Designing an antibody Fv against a transposase

An arginine projects from a loop of the target, a transposase, just beyond a helix that carries two glutamates. In the starting design, both chains of an antibody Fv gather around it, while the heavy chain also reaches the nonpolar side chains nearby. None of these binders was made or tested, and all structures and outcomes are computed.

Target sequence: MLRFANDLRVYLYREPVDFRCGINTLAVLVEESMRLDPLAGAVYAFRNRKCDRIKLLLYERTGFWLLLRRLEEDRFVWPRRDEDVIELTTQQLHWLLDGIDIDALRRHPARHYEHAG

Starting design: VH: EVQLVQSGAEVKKPGASVKVSCKASGYTFTRYTDHWVRQAPGQGLEWIGGIYALADYPKYRQKFQGRVTMTADTSTSTVYMELSSLRSEDTAVYYCARQGLGADPRYRTRFFDVWGQGTLVTVSS VL: DVQVTQSPSSLSASVGDRVTITCRSSQSLQLKPGLYDLSWYLHKPGKAPQLLIYEASNRASGVPDRFSGSGSGTDFTLTISSLQPEDFATYYCMQRQHYPLTFGQGTKVEIK

In silico complex, binder last:
Amino acid sequence: MLRFANDLRVYLYREPVDFRCGINTLAVLVEESMRLDPLAGAVYAFRNRKCDRIKLLLYERTGFWLLLRRLEEDRFVWPRRDEDVIELTTQQLHWLLDGIDIDALRRHPARHYEHAG
Amino acid sequence: EVQLVQSGAEVKKPGASVKVSCKASGYTFTRYTDHWVRQAPGQGLEWIGGIYALADYPKYRQKFQGRVTMTADTSTSTVYMELSSLRSEDTAVYYCARQGLGADPRYRTRFFDVWGQGTLVTVSS
Amino acid sequence: DVQVTQSPSSLSASVGDRVTITCRSSQSLQLKPGLYDLSWYLHKPGKAPQLLIYEASNRASGVPDRFSGSGSGTDFTLTISSLQPEDFATYYCMQRQHYPLTFGQGTKVEIK
């Protein structure tokens, strides 16, 4: 099971990215488009156009990790925000990775639903 | 001691190339982006381009695209700028500069906090 | 390209004078609310440029408190509260929000 530390900073790129991109292209995107530090040890999340794949970029000590997750039957529900860069909690990242609509949970916190739509 | 030390002055003929080095010391080289800025006689400062050394990713001002190449050697903490097809208007002092980290290190603002001493490149026939 | 225009282009002043230089950008330099991607540099002939102010209002390490920066959006100001002999130089603002990175044309501060 993939787990992240509680104090991990997570940043989501709102727009889709060409998933032929590797580590270097994504690190540049963090630096230049997101205006964030690709070496900070934060997790940077990207989606493809279909939103059935997510890439997580993380720098740890001496190197980058690039993690790819593909949903076989569902699509990720990307947050619907105005900003190009969306900060998430570790818990919200786990919900996103499970295909949960994070924005729906925020609108109805008292009910805490884990189902889409 | 944080420093950028550049190679010495160069005299070139039109059509030649020049390669200027900039050696970093006193800090973690791969943590930062490096830039090149020039000043021609009687002119202001002009940004040429920059390079993110860890990703080997250069970005150039459009007017220099095709004539400039920036590279980084992480094993020697050195950035290079090569400018080809030199013209007399390329006569200038060329500076390397480190892009600093902002007040909030999570965000990338772009300012040049450490500068090399400058390298005079003279292009004359 | 984003244009950055300084005013005045030159000025004459005496030691002890208050000096104000403005920098106007053709586009907003806001990275996010409260954070502006504008910096100020001092440049003397034969010397490397020196950072004075970054993020519009933050003094760089070792820069005396007579130097201050202010402004937001498209309009920015460098103020020298009491000019010293070592402050006679050319001052540049630089915008970095948009590629290419561009400098203002410079403001030469000369001895009156």

Binder residues carry the prefix H: for the heavy chain or L: for the light chain and are numbered sequentially along each. Target residues have no prefix. Each trial is compared with the baseline, the best design so far.

The first trial combines H:Y52→E and H:Y107→F. H:Y52, in CDR-H2, rests against P38, and H:Y107, in CDR-H3, against L36. Predicted affinity falls sharply, and neither mutation is kept. The variant cannot be placed reliably on the target, so its contacts are unknown. Trading a ring for a carboxylate near an acidic helix is the more drastic change, but this trial alone cannot separate the two.

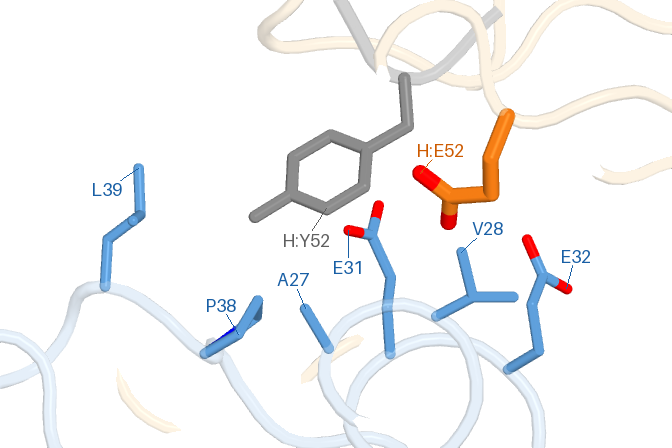
H:Y52→E, with the old side chain in gray, the new one in orange and target residues, including E31, E32 and P38, in blue. Each close-up shows one of several predicted models, with close polar atoms joined by dashes; the description keeps to bonds found in a majority of the models.

The mutation L:L31→D replaces a CDR-L1 leucine that lies against the loop arginine, R35. The variant scores below the baseline. Its binding position is uncertain, but the result suggests that nonpolar contact along the arginine is worth more here than another negative charge.

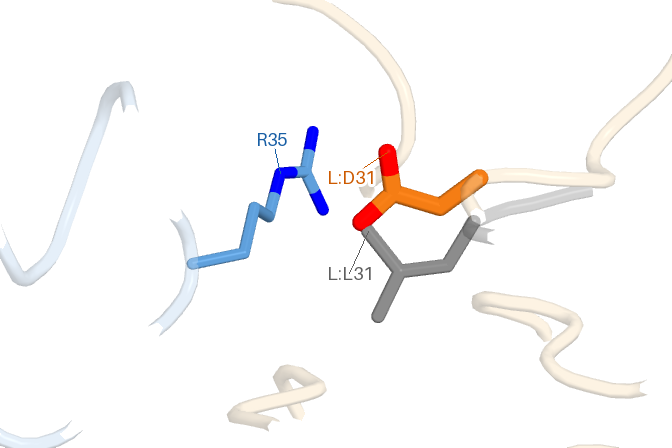
L:L31→D beside target R35.

Next, H:R106→N is paired with L:D37→R. H:R106, in CDR-H3, touches the similarly charged R9, while L:D37, in CDR-L1, forms a salt bridge with R35. Computed binding goes down, and no dependable arrangement of the complex emerges. Facing R35 with a positive charge may outweigh any relief near R9, although neither mutation is tried alone.

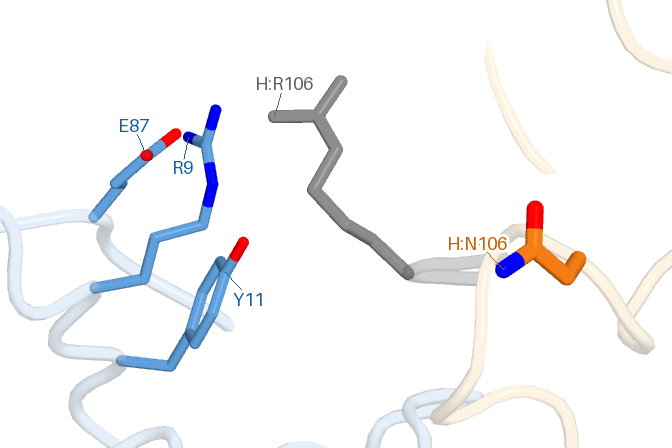
H:R106→N laid onto the baseline's pose, with target R9, Y11 and E87.

H:Y107→F then returns by itself, removing the hydroxyl from the ring that meets L36. Predicted affinity is essentially unchanged, and the tyrosine stays. The phenylalanine still meets L36, so the hydroxyl appears dispensable. This points to H:Y52→E as the likely source of the loss in the first trial.

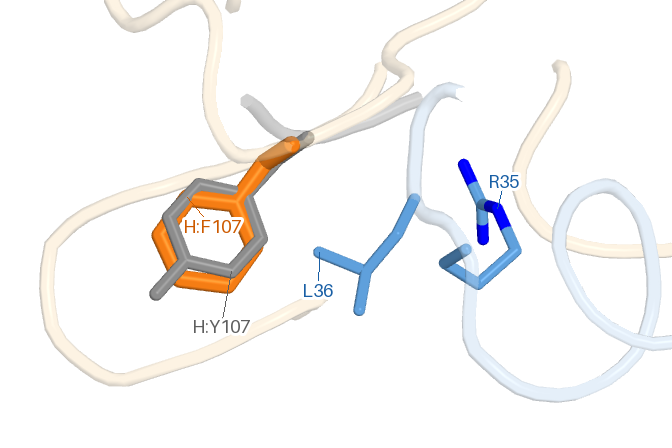
H:Y107→F with target R35 and L36.

The following trial joins H:R31→N, in CDR-H1, with L:D37→L. Both original residues form salt bridges, H:R31 with the target's D37 and L:D37 with R35. The pair scores below the baseline and yields no trustworthy model of the interface. Lost charge pairing is a plausible cause, though the share of each mutation is unknown.

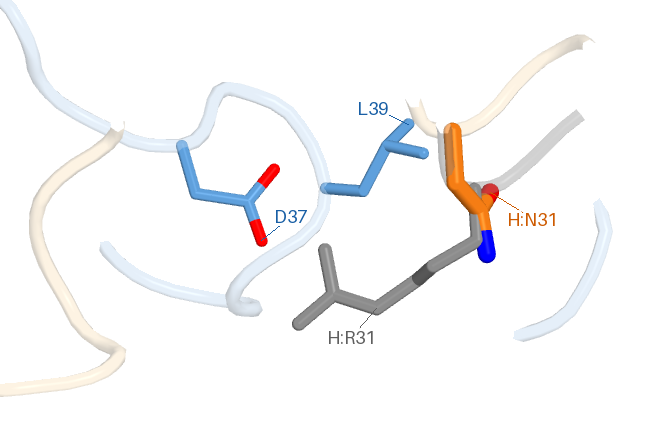
H:R31→N with target D37 and L39.

H:A55→E alters a small CDR-H2 residue that touches N24 on the helix. Computed binding goes down, leaving the starting design as the baseline. The new contacts cannot be assigned with confidence, but a charged group would probably be poorly accommodated beside the nonpolar A27 and V28.

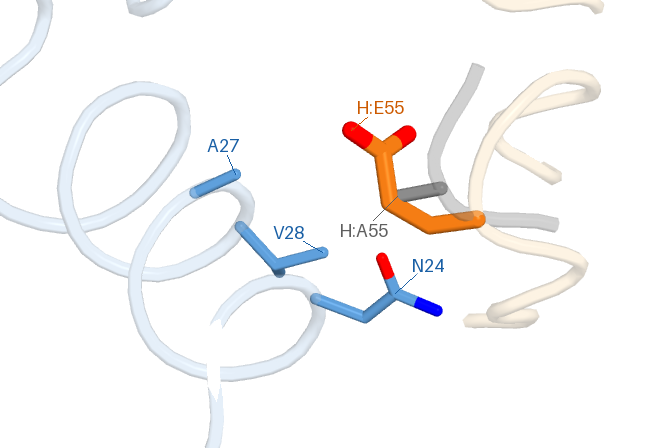
H:A55→E near target N24, A27 and V28.

With H:A55→F, the same alanine beside N24 becomes an aromatic residue. Predicted affinity rises, and the variant becomes the baseline. The phenylalanine lies against N24, A27, V28, P38 and F64, with a backbone hydrogen bond to N24. Its neighbors adjust: H:L54 loses touch with F64, and H:Y52 leaves P38 for V28 and E32, hydrogen bonding to the latter. The ring seems to fill a largely hydrophobic hollow that alanine leaves empty.

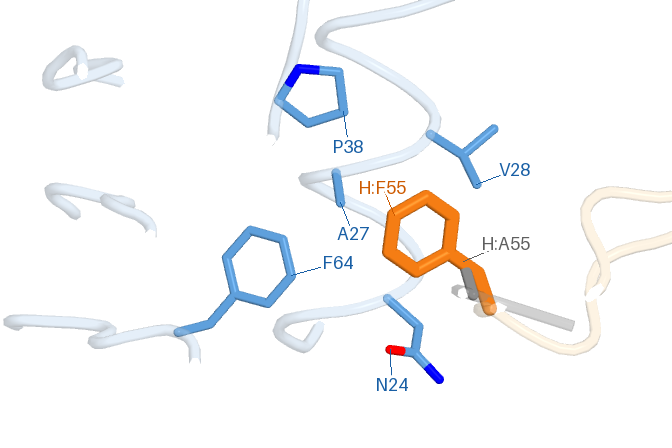
H:A55→F among target N24, A27, V28, P38 and F64.

H:F55→L puts a branched aliphatic side chain in place of the ring that spans the helix, P38 and F64. The variant scores level with the baseline, so phenylalanine is retained. Leucine keeps the same contacts except P38, while H:Y52 releases V28 and E32, and H:Y57 picks up E32. Nonpolar bulk appears to matter more here than aromaticity.

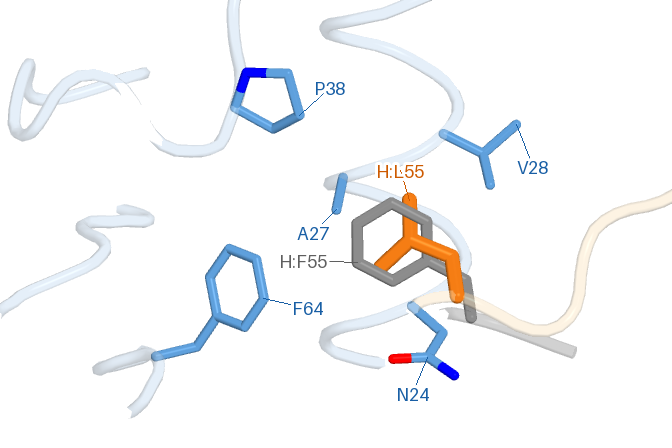
H:F55→L among target N24, A27, V28, P38 and F64.

In CDR-H3, H:P105→E changes a proline that only grazes the target's D37. Computed binding holds steady, and the mutation is not carried forward. The glutamate is just as peripheral, which probably explains why it is tolerated. H:Y52 loses its contact with V28 at no evident cost.

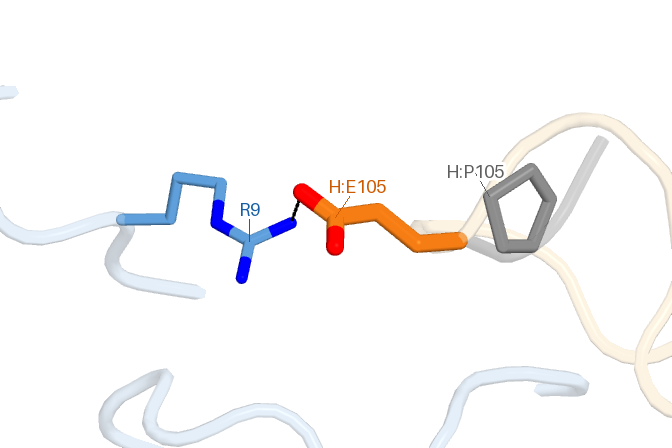
H:P105→E with target R9.

The adjacent mutation H:R106→Y replaces the arginine that sits against R9. This variant scores above the baseline and takes its place. The tyrosine contacts R9, Y11, A40 and A42, and its backbone hydrogen bonds to that of the target's D37, although H:R108 gives up some contact with R35. The gain probably comes from removing a repulsion between like charges while covering more surface.

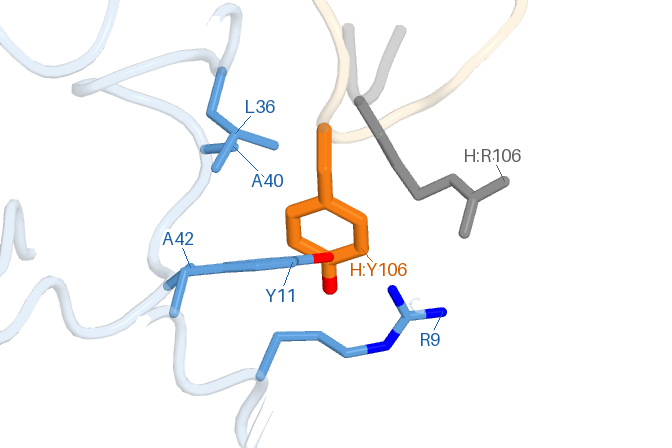
H:R106→Y with target R9, Y11, L36, A40 and A42.

H:Y57→L and H:R108→K are then made together. H:Y57, in CDR-H2, touches V28. H:R108, in CDR-H3, forms salt bridges with the target's E31 and D37, along with backbone hydrogen bonds to R35. Computed binding goes up, and both mutations enter the baseline. The leucine reaches N24 as well as V28. The lysine keeps the E31 bridge and the bonds to R35 and adds contact with L36, but touches D37 without bridging to it. Either side chain may fit better, and the trial cannot say which.

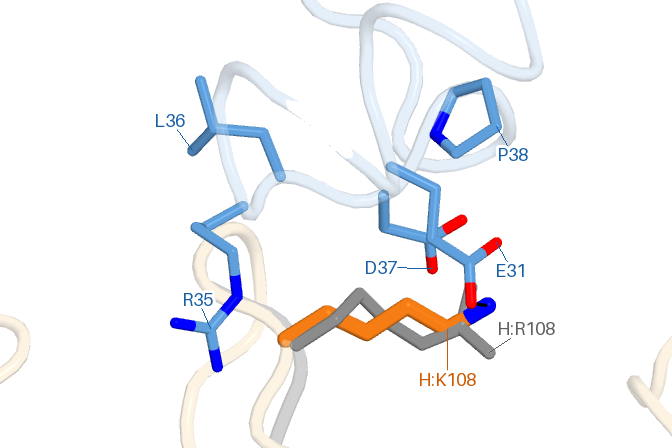
H:R108→K with target E31, R35, L36, D37 and P38.

H:F55→N introduces a small amide where the ring contacts N24, A27, V28, P38 and F64. Predicted affinity falls steeply, and the baseline stands. The asparagine touches only N24, hydrogen bonding to its backbone. Elsewhere, H:R110 gains a hydrogen bond to the E31 backbone but comes close to the positive R35. The vacated hollow is the likeliest cause, consistent with phenylalanine and leucine faring better than alanine or glutamate.

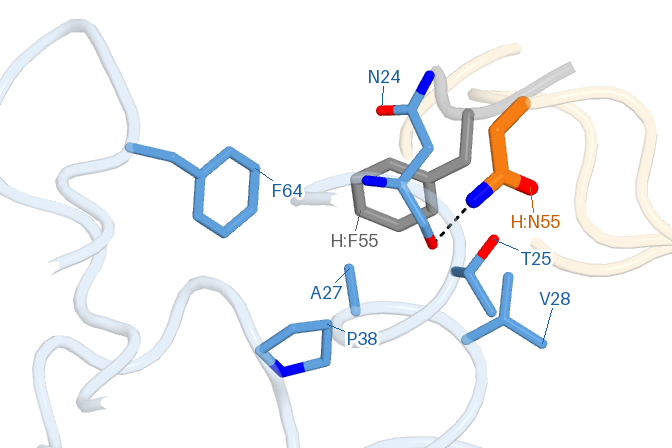
H:F55→N with target N24, T25, A27, V28, P38 and F64.

H:K108→Y exchanges the lysine that pairs with E31 and lies along the R35 loop for a neutral ring. The variant scores far below the baseline and is set aside. Tyrosine preserves the surface contacts and backbone hydrogen bonds but cannot form the salt bridge. Among other shifts, H:Q99 loses its hydrogen bond to E31, and H:K59 gains a salt bridge with E32. Since arginine and lysine both serve here, a positive charge facing E31 is probably what is missing.

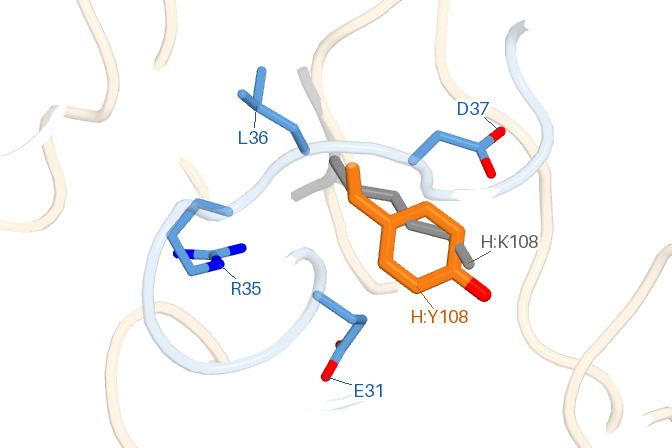
H:K108→Y with target E31, R35, L36 and D37.

Another trial couples H:R31→Y with H:Y52→H. H:R31 pairs with the target's D37 and touches L39, while H:Y52 lies across V28, E31 and E32, hydrogen bonding to E32. Computed binding goes down by a wide margin. The new tyrosine makes no lasting contact, the histidine merely brushes E31 and L39, and H:Q99 again loses its bond to E31. Both positions give up their interactions, so either or both may be responsible.

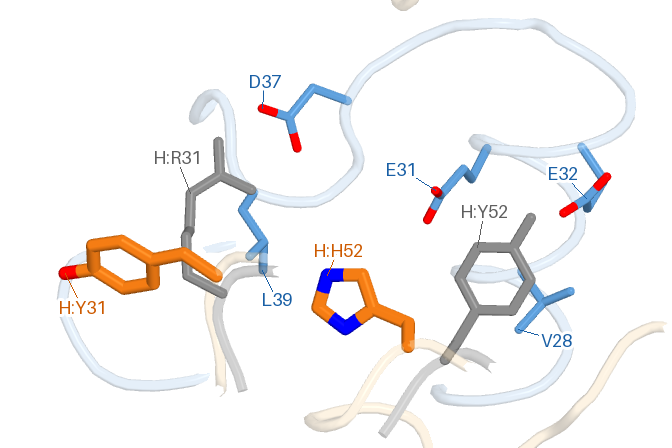
H:Y52→H and H:R31→Y with target V28, E31, E32, D37 and L39.

The best design overall carries H:A55→F, H:Y57→L, H:R106→Y and H:R108→K. It scores far above the starting design, and its interface is predicted with confidence.

Final design: VH: EVQLVQSGAEVKKPGASVKVSCKASGYTFTRYTDHWVRQAPGQGLEWIGGIYALFDLPKYRQKFQGRVTMTADTSTSTVYMELSSLRSEDTAVYYCARQGLGADPYYKTRFFDVWGQGTLVTVSS VL: DVQVTQSPSSLSASVGDRVTITCRSSQSLQLKPGLYDLSWYLHKPGKAPQLLIYEASNRASGVPDRFSGSGSGTDFTLTISSLQPEDFATYYCMQRQHYPLTFGQGTKVEIK

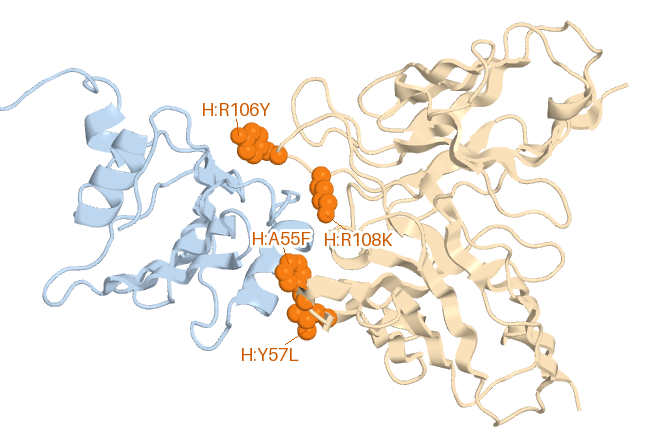
The whole final complex, with the target in pale blue, the binder in pale orange and side chains that differ from the start as orange spheres.

Against this target, the predictions favor nonpolar contact on either side of a charge-matched center. The clearest preferences are a bulky hydrophobic residue at H:55, phenylalanine or leucine, between the helix and F64; tyrosine over arginine at H:106, beside R9 and Y11; and a positive side chain at H:108, facing E31. Lysine there and leucine at H:57 are supported only as a pair. Around R35, the predictions favor leucine over aspartate at L:31. Combined mutations suggest, less directly, keeping L:D37 opposite R35, H:R31 opposite the target's D37, and H:Y52 against the helix. H:105 tolerates glutamate, and H:107 accepts phenylalanine. The changes to avoid are small, polar or charged residues at H:55, a neutral ring at H:108, and probably an acid at H:52 or the removal of the salt bridges to the target's R35 and D37.